Replacements in a nanobody against a DUF4402 protein

The target, a DUF4402 domain-containing protein from Alphaproteobacteria, or possibly one domain of it: MNKMFAGAIVLASFAAATSANAQSADAGAGAKIIAPLEISNVTDLYFGTIAPSTSVADNVVVLADGSRKCGPALTCLTADHTAAAFAVTGEADAFYTISLPKEIKIVNENGIEMRVADFNGSKASGQLLSGEDSFTVGGTLDVGVRQEAGKYAGSFTVAVEYQ

The starting nanobody: QVQLQESGGGLVQAGGSLRLSCAASGSISRFNVMGWYRQAPGKEREFVAGILPGGLTLYADSVKGRFTISRDNDTVYLQMNSLKPEDTAVYYCAAALKLNRYSPEDVAYWGQGTQVTVSS

The predicted pose of the binder on its target:
């Protein structure tokens, strides 16, 4: 048994070594961070100045293109209406979706309500060309018989999210 | 902060065209709308046109179809075609975060103004 006890010496060196009995491997880690998606309201949805009917309920529609359609029972005065407009910023060339509410109420100074519904956007989704986009939102205002006078106000939520 | 400088005003005959420019010193990316207002003698300042990030444009009914707003980086343009004597006014460049019914009171920064005179 004199064949190169070098194997025994090498094994004893490994047996004395702590790292010879350990196993390890390297793994990568990584992440990609993108620009946050942000939305700002630039103009409000405003149906304008409207005289109600004394006998029949009707509605006013503001379309996403900014045009207004007044029910025949109503008197809509000068074109002071606006569609809502929104600016969006985020990751360049990314796609996003737009969520609109089903309905809200607007309220005058006496607590009298009108319903706003049938919100419609100029688009259902968008793309952030150079990290920017914009869109409009229209809606429908329900005007009651002899609707009480006053300045009606409320708010509605528009949400955006990355696809 | 941001300074706005208009150019391109002048005297023109009815039916003519002018192009206004608004150069911004500083970045206009923090504003949600850039636009133009005008003020005729003895009248209040009124909205003419606006442009949002992503290229959405807004126009007063009185200029729709005749005026075109555009943007190239930090410069905003107003192309005015088919000019009428009623378009005679000082034209102001404007920057804002929000325009509640286009009220001038919501404008954050104004330019110095450029005179446009349309003769009959």
């Amino acid at each position: 048994m004199n064949k190169m006890f070098a194997g025994a010496i090498v094994l004893a060196s490994f047996a004395a070594a702590t790292s010879a009995n350990a196993q390890s491997a390297d793994a990568g880690a990584g992440a990609k961070i993108i620009a946050p998606l942000e939305i700002s309201n630039v103009t409000d949805l405003y149906f304008g100045t409207i005289a109600p009917s004394t006998s029949v309920a009707d509605n006013v529609v503001v379309l996403a293109d900014g045009s207004r359609k007044c029910g025949p029972a109503l008197t809509c005065l000068t074109a002071d209406h606006t569609a809502a407009a929104f600016a969006v910023t985020g990751e360049a060339d990314a796609f996003y979706t737009i969520s609109l509410p089903k309905e809200i109420k607007i309220v005058n100074e006496n607590g009298i309500e009108m319903r706003v519904a049938d919100f419609n956007g100029s688009k259902a989704s968008g793309q952030l060309l150079s990290g920017e986009d914009s869109f409009t939102v229209g809606g429908t205002l329900d005007v009651g018989v002899r609707q009480e006078a006053g300045k009606y106000a409320g708010s509605f939520t528009v949400a955006v999210e990355y696809q | 902060q941001v300074q706005l400088q208009e150019s391109g005003g002048g005297l023109v005959q009815a039916g003519g065209s002018l192009r206004l420019s608004c150069a911004a010193s500083g970045s206009i990316s923090r504003f949600n709308v850039m636009g133009w207002y005008r003020q005729a003698p003895g009248k209040e300042r009124e909205f003419v046109a606006g442009i949002l990030p992503g290229g959405l444009t807004l126009y007063a009914d009185s200029v729709k179809g005749r005026f075109t707003i555009s943007r190239d980086n930090d410069t905003v343009y107003l192309q005015m075609n088919s000019l009428k004597p009623e378009d005679t006014a000082v034209y102001y460049c404007a920057a804002a975060l929000k325009l509640n019914r286009y009220s001038p009171e919501d404008v954050a920064y104004w330019g110095q103004g450029t005179q446009v005179t349309v003769s009959s």

The site consists mainly of target strands spanning Ser40 to Asp44, Ala85 to Thr89 and Glu132 to Thr136, along with nearby loop residues such as Tyr46 and Thr82. The nanobody reaches it with all three binding loops, CDR1 to CDR3. Numbering is sequential along each chain and follows no antibody scheme.

Every verdict on binding comes from a predicted interface score, and the structures too are computed rather than measured. Each mutant is made from and compared with the template, the best design up to that point.

1. What does N32L do in CDR1, where the binder's Asn32 rests against the target's Val42 and Ala87? It is predicted to be advantageous, and the mutant becomes the template. Leu32 itself holds no steady contact, but the binder's Arg30 now reaches target Thr89 and the Gly131 backbone, and its Phe31 meets target Glu38. The benefit may come from a resettled loop, or from removing a polar amide from a nonpolar patch.

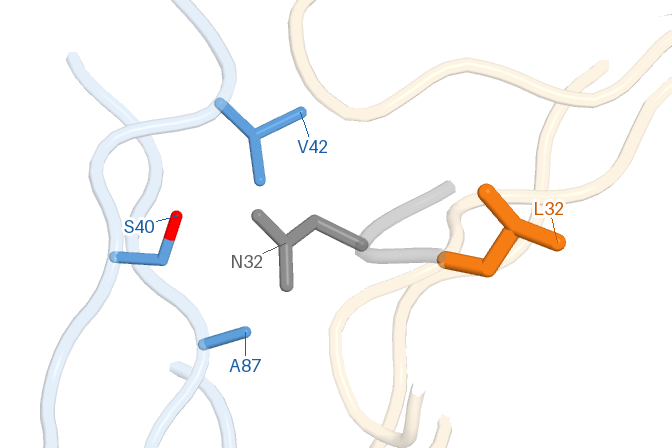
N32L beside target Ser40, Val42 and Ala87, with the old side chain gray, the new one orange and the target's residues blue. Dashes in these pictures mark polar contacts in a single prediction; the description keeps to bonds found in a majority of the models.

2. The binder's Arg101, in CDR3, lies against the target's Tyr46. How does R101P fare? Predicted affinity decreases sharply. Proline touches target Thr82 instead, while the binder's Leu99 and Tyr102 lose their packing on target Val42 and Thr82, respectively. Giving up the Tyr46 contact probably hurts, and proline's rigid ring may also distort the loop.

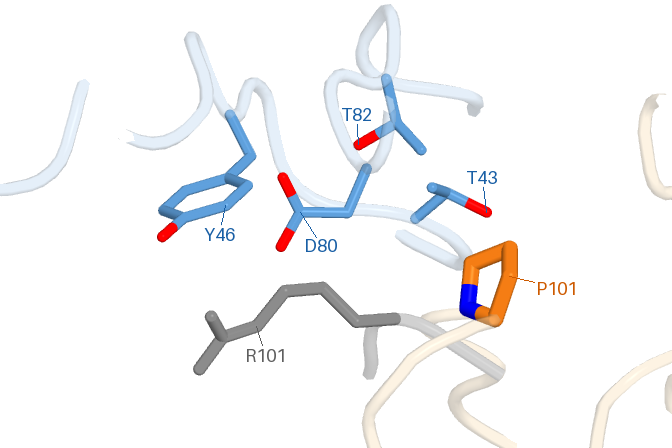
R101P with target Thr43, Tyr46, Asp80 and Thr82.

3. What happens with G55Y, at a CDR2 glycine that only grazes the target's Ser134? The ranking is essentially unchanged, and glycine stays. Tyrosine merely brushes target Glu132 and Ser134, although the binder's Gly54 gains a backbone hydrogen bond to Ser134. The position seems to have room for a ring but little for it to grip.

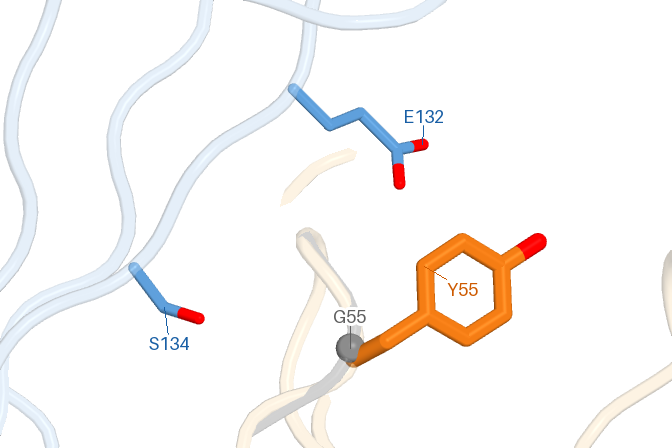
G55Y with target Glu132 and Ser134.

4. Does K98R matter, given that the binder's Lys98 in CDR3 hydrogen-bonds to the target's Asn41? It is predicted to be tolerated, with no gain, so lysine remains. Arginine keeps that bond and adds a salt bridge to target Asp44. An exposed charge pair may earn little because water already serves both partners well.

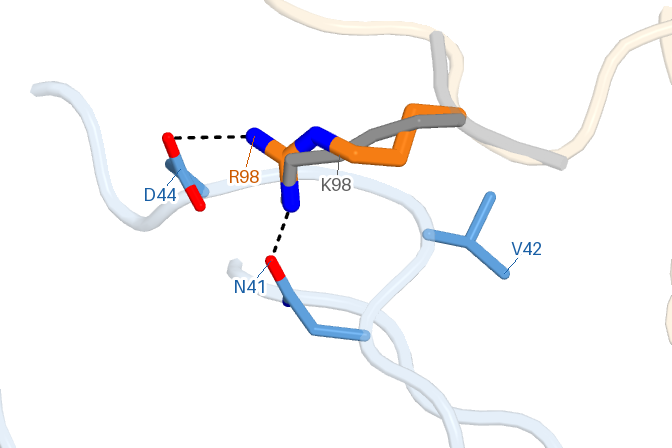
K98R with target Asn41, Val42 and Asp44.

5. In CDR2, the binder's Leu56 sits against the target's Ser134 and Thr136, and its backbone hydrogen-bonds to Ser134. What comes of L56V? The mutant ranks level with the template and is not kept. Valine preserves these contacts and also touches target Phe135, so a shorter nonpolar side chain appears to do much the same job.

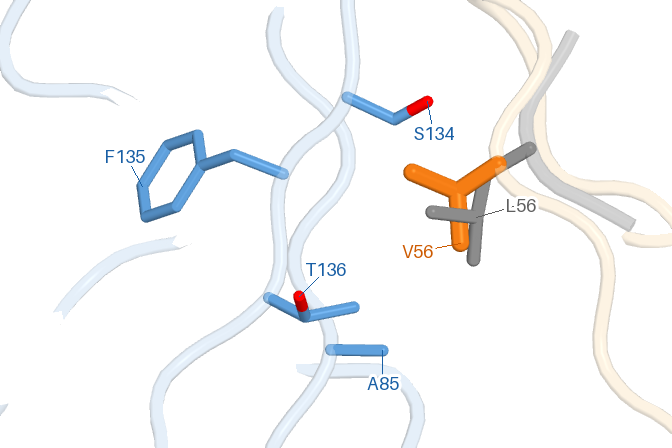
L56V with target Ala85, Ser134, Phe135 and Thr136.

6. What is the effect of L58P, where the binder's Leu58 in CDR2 makes only glancing contact with the target's Thr43? It is predicted to be severely damaging. Proline has no steady target contact, but so small a loss hardly explains the result. With no backbone NH and a restricted geometry, it may disrupt the nanobody strand that supports CDR2.

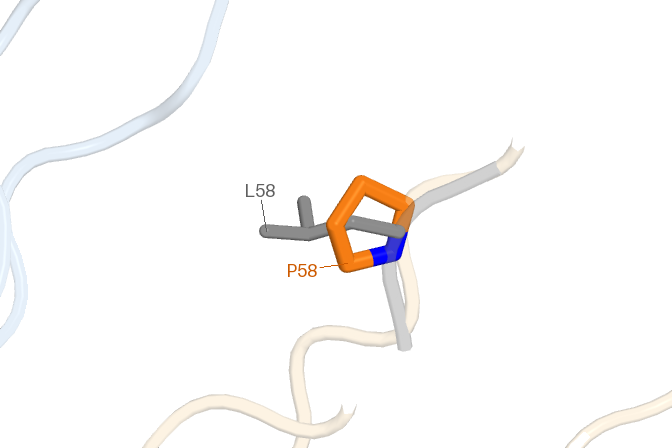
L58P, with the old binder laid onto the new pose and no target residue close enough to draw.

7. The binder's Pro53, in CDR2, touches the target's Ala87 and makes a backbone hydrogen bond to Ser134. Where does P53I rank? It ranks higher, and isoleucine joins Leu32 in the template. Ile53 retains both contacts and extends to target Glu132. The binder's Leu32 now settles on target Val42 and Ala87, while its Arg30 and Phe31 lose their recent contacts. Fuller nonpolar packing around Ala87 is a plausible cause.

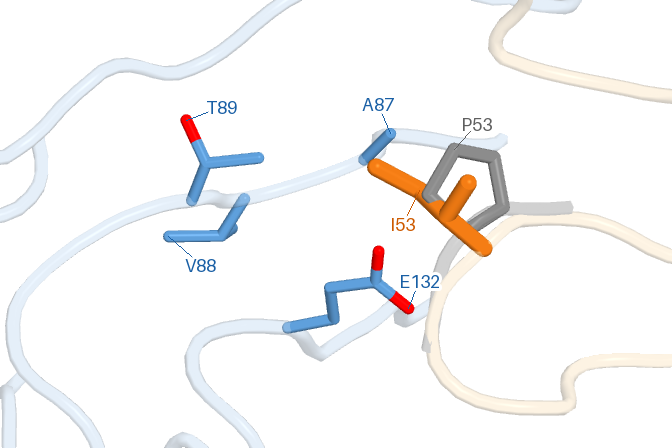
P53I with target Ala87, Val88, Thr89 and Glu132.

8. How does Y102I compare, when the binder's Tyr102 in CDR3 lies across the target's Thr43 and Thr82? It is far inferior by the score. Isoleucine loses both threonines and only skims target Asp80. A short, branched side chain probably cannot span the surface that the flat ring covers.

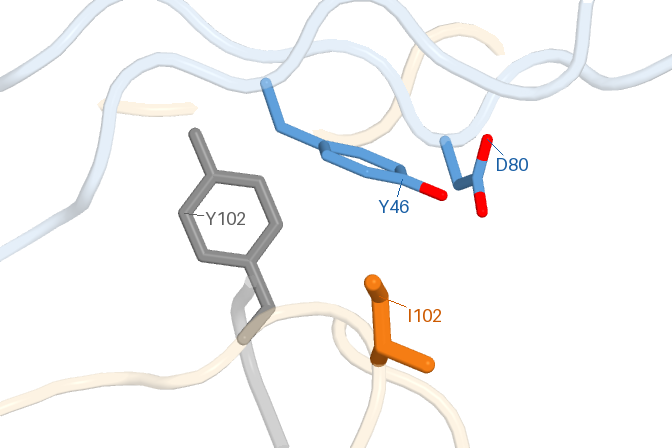
Y102I with target Tyr46 and Asp80, the old binder laid onto the new pose.

9. What about L56T, at the binder leucine that contacts the target's Ser134 and Thr136? Predicted affinity increases, and Thr56 is carried forward. Threonine keeps the backbone bond and adds hydrogen bonds to the side chain of target Ser134 and the backbone of Ser134 and Phe135. Elsewhere, the binder's framework Asp61 gains contacts with target Ala79 and His81. Since the similarly shaped valine brought no gain on an earlier template, the hydroxyl is the likely reason, pairing with polar groups along this strand.

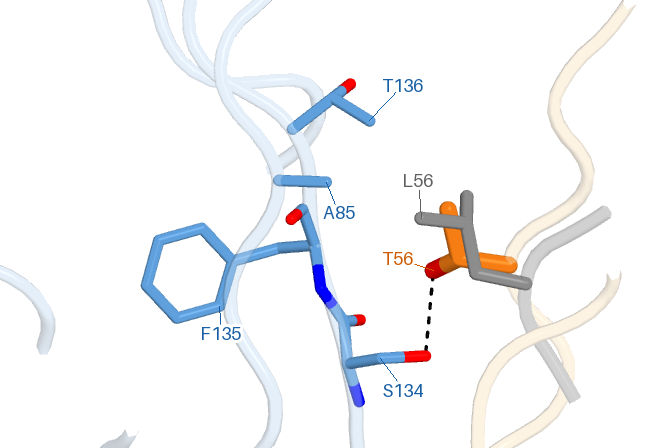
L56T with target Ala85, Ser134, Phe135 and Thr136.

10. With the binder's Thr56 hydrogen-bonded to the target's Ser134 and Phe135, what does T56S change? The score hardly moves, and the template keeps threonine. Serine reproduces the same hydrogen bonds, which suggests that the hydroxyl matters here and the methyl group is dispensable.

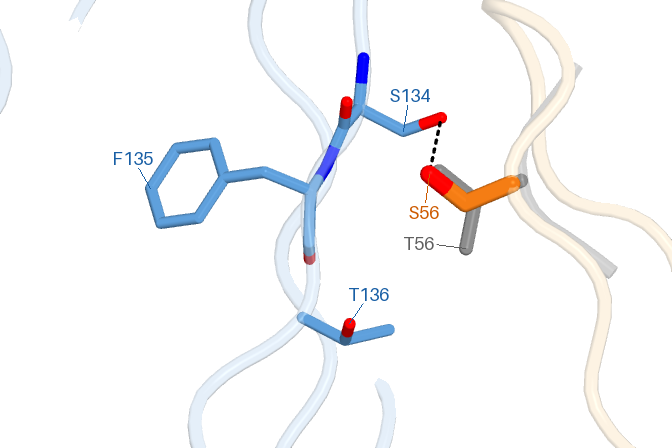
T56S with target Ser134, Phe135 and Thr136.

11. The binder's Leu99, in CDR3, pairs backbone to backbone with the target's Val42. How does L99F turn out? This mutant ranks lower. Phenylalanine keeps the pairing and adds a backbone hydrogen bond to target Thr43, while the binder's Asp61 loses its bond to target His81. The ring gains no packing and may nudge the nanobody out of place, though the contacts leave the cause uncertain.

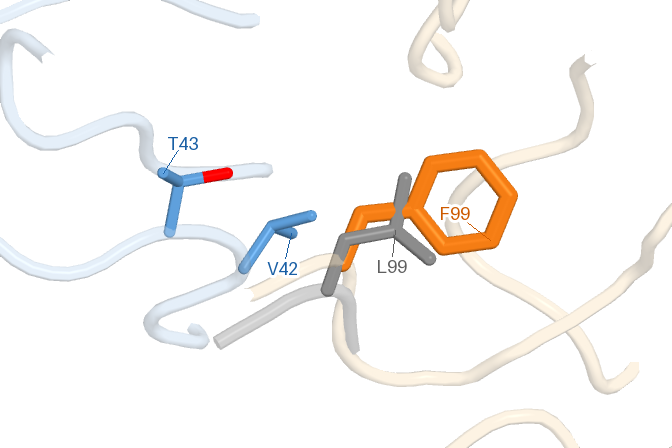
L99F with target Val42 and Thr43.

12. What follows from R101S, now that the binder's Arg101 both packs against and hydrogen-bonds to the target's Tyr46? The replacement is predicted to be damaging. Serine bonds to the backbone of target Asp80 instead. The binder's Asn100 gains contact with target Asp44, but its Lys98 and Tyr102 lose packing on target Val42 and Thr43, respectively. Serine seems too short to stand in for arginine at Tyr46.

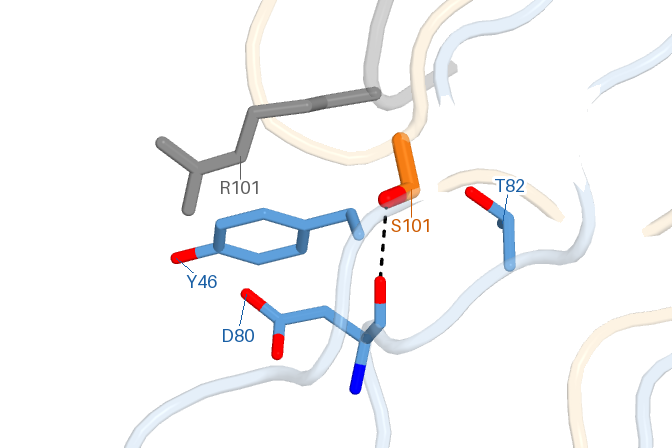
R101S with target Tyr46, Asp80 and Thr82.

13. The binder's Leu52, in CDR2, nestles among the target's Val42, Ala85 and Ser134. What does L52V bring? It is predicted to be tolerated but no better, and leucine is retained. Valine still meets Val42 and Ser134, trading Ala85 for Ala87. This largely nonpolar patch apparently accepts a smaller hydrophobic side chain.

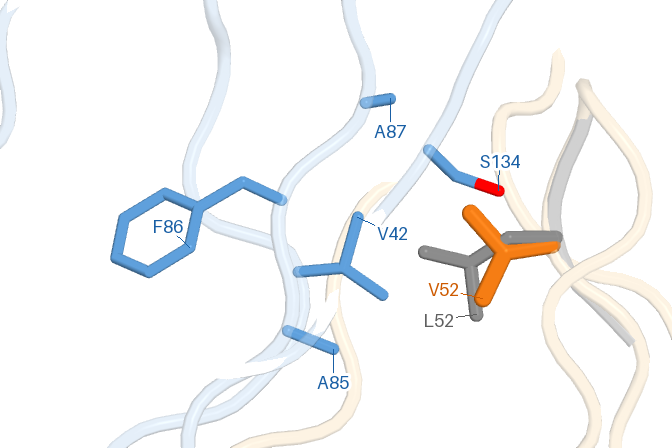
L52V with target Val42, Ala85, Phe86, Ala87 and Ser134.

14. And L52T, at the same binder leucine between the target's Val42, Ala85 and Ser134? The mutant ranks far lower, and the prediction no longer places the nanobody with confidence, so no new contacts can be trusted. Threonine is close to valine in shape, which points to polarity: burying a hydroxyl without a partner would be costly here.

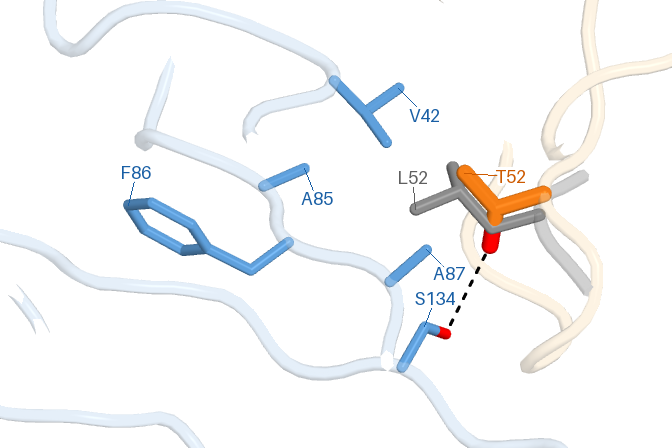
L52T with target Val42, Ala85, Phe86, Ala87 and Ser134.

15. What does N100T do to CDR3, where the binder's Asn100 lightly touches the target's Val42 and Asp44? Predicted affinity stays about the same, and asparagine remains. Threonine only brushes those residues and Thr43, while the binder's Arg101 gains a backbone hydrogen bond to target Thr43. Neither side chain at position 100 appears to contribute much.

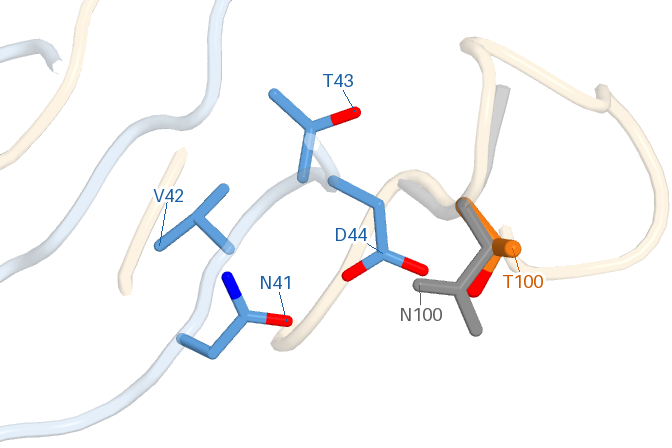
N100T with target Asn41, Val42, Thr43 and Asp44.

16. How does R101F fare, replacing the binder arginine that lies against and bonds to the target's Tyr46? It is inferior by the score. Phenylalanine goes to target Thr82, and the binder's Tyr102 leaves target Thr43 and Thr82 for Tyr46. Like proline and serine, phenylalanine fails to keep arginine's contact with Tyr46, suggesting that this position needs both reach and a polar tip.

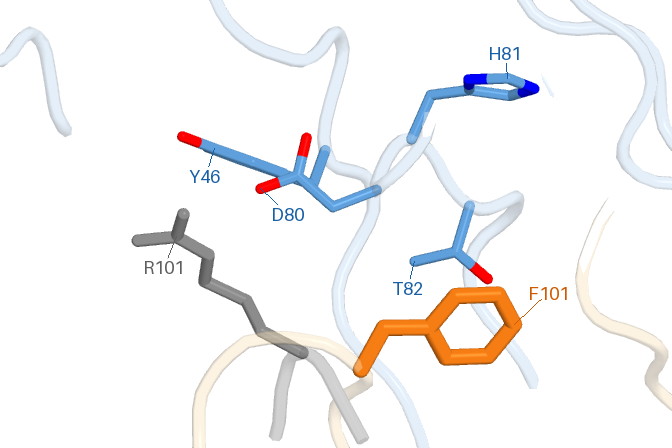
R101F with target Tyr46, Asp80, His81 and Thr82.

The best design overall combines N32L, P53I and L56T. It ranks far higher than the starting nanobody, and its interface is predicted with confidence.

Its sequence: QVQLQESGGGLVQAGGSLRLSCAASGSISRFLVMGWYRQAPGKEREFVAGILIGGTTLYADSVKGRFTISRDNDTVYLQMNSLKPEDTAVYYCAAALKLNRYSPEDVAYWGQGTQVTVSS

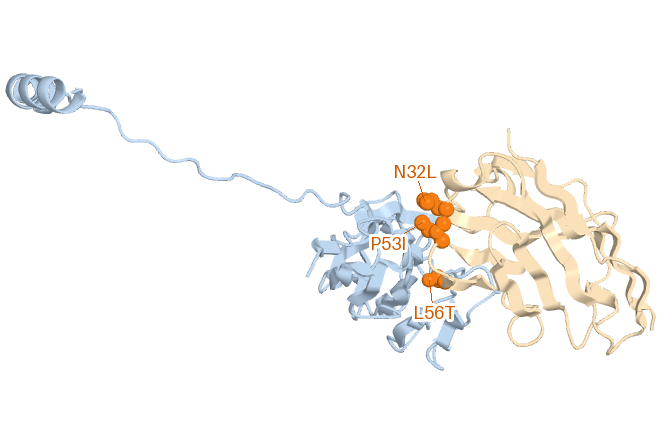
The whole final complex, with the target pale blue, the binder pale orange and the side chains that differ from the start as orange spheres.

What does this target want from a binder? The predictions favor hydrophobic side chains over its Val42, Ala85 and Ala87 patch: leucine at binder position 32, leucine or valine at 52, and isoleucine at 53. Beside the target's Ser134 and Phe135, they favor a small hydroxyl-bearing residue at binder position 56, either threonine or serine.

In CDR3, they favor keeping Leu99, whose backbone pairs with target Val42, Arg101 against target Tyr46, and Tyr102 across target Thr43 and Thr82. Lysine and arginine serve equally at binder position 98, next to target Asn41, and the replacements tried at the lightly engaged positions 55 and 100 make little difference.

The binder changes that the predictions disfavor most are proline at 58 or 101, polar threonine at 52, and isoleucine in place of the ring at 102. Phenylalanine at 99 and serine or phenylalanine at 101 also lower predicted affinity, even though each makes new contacts.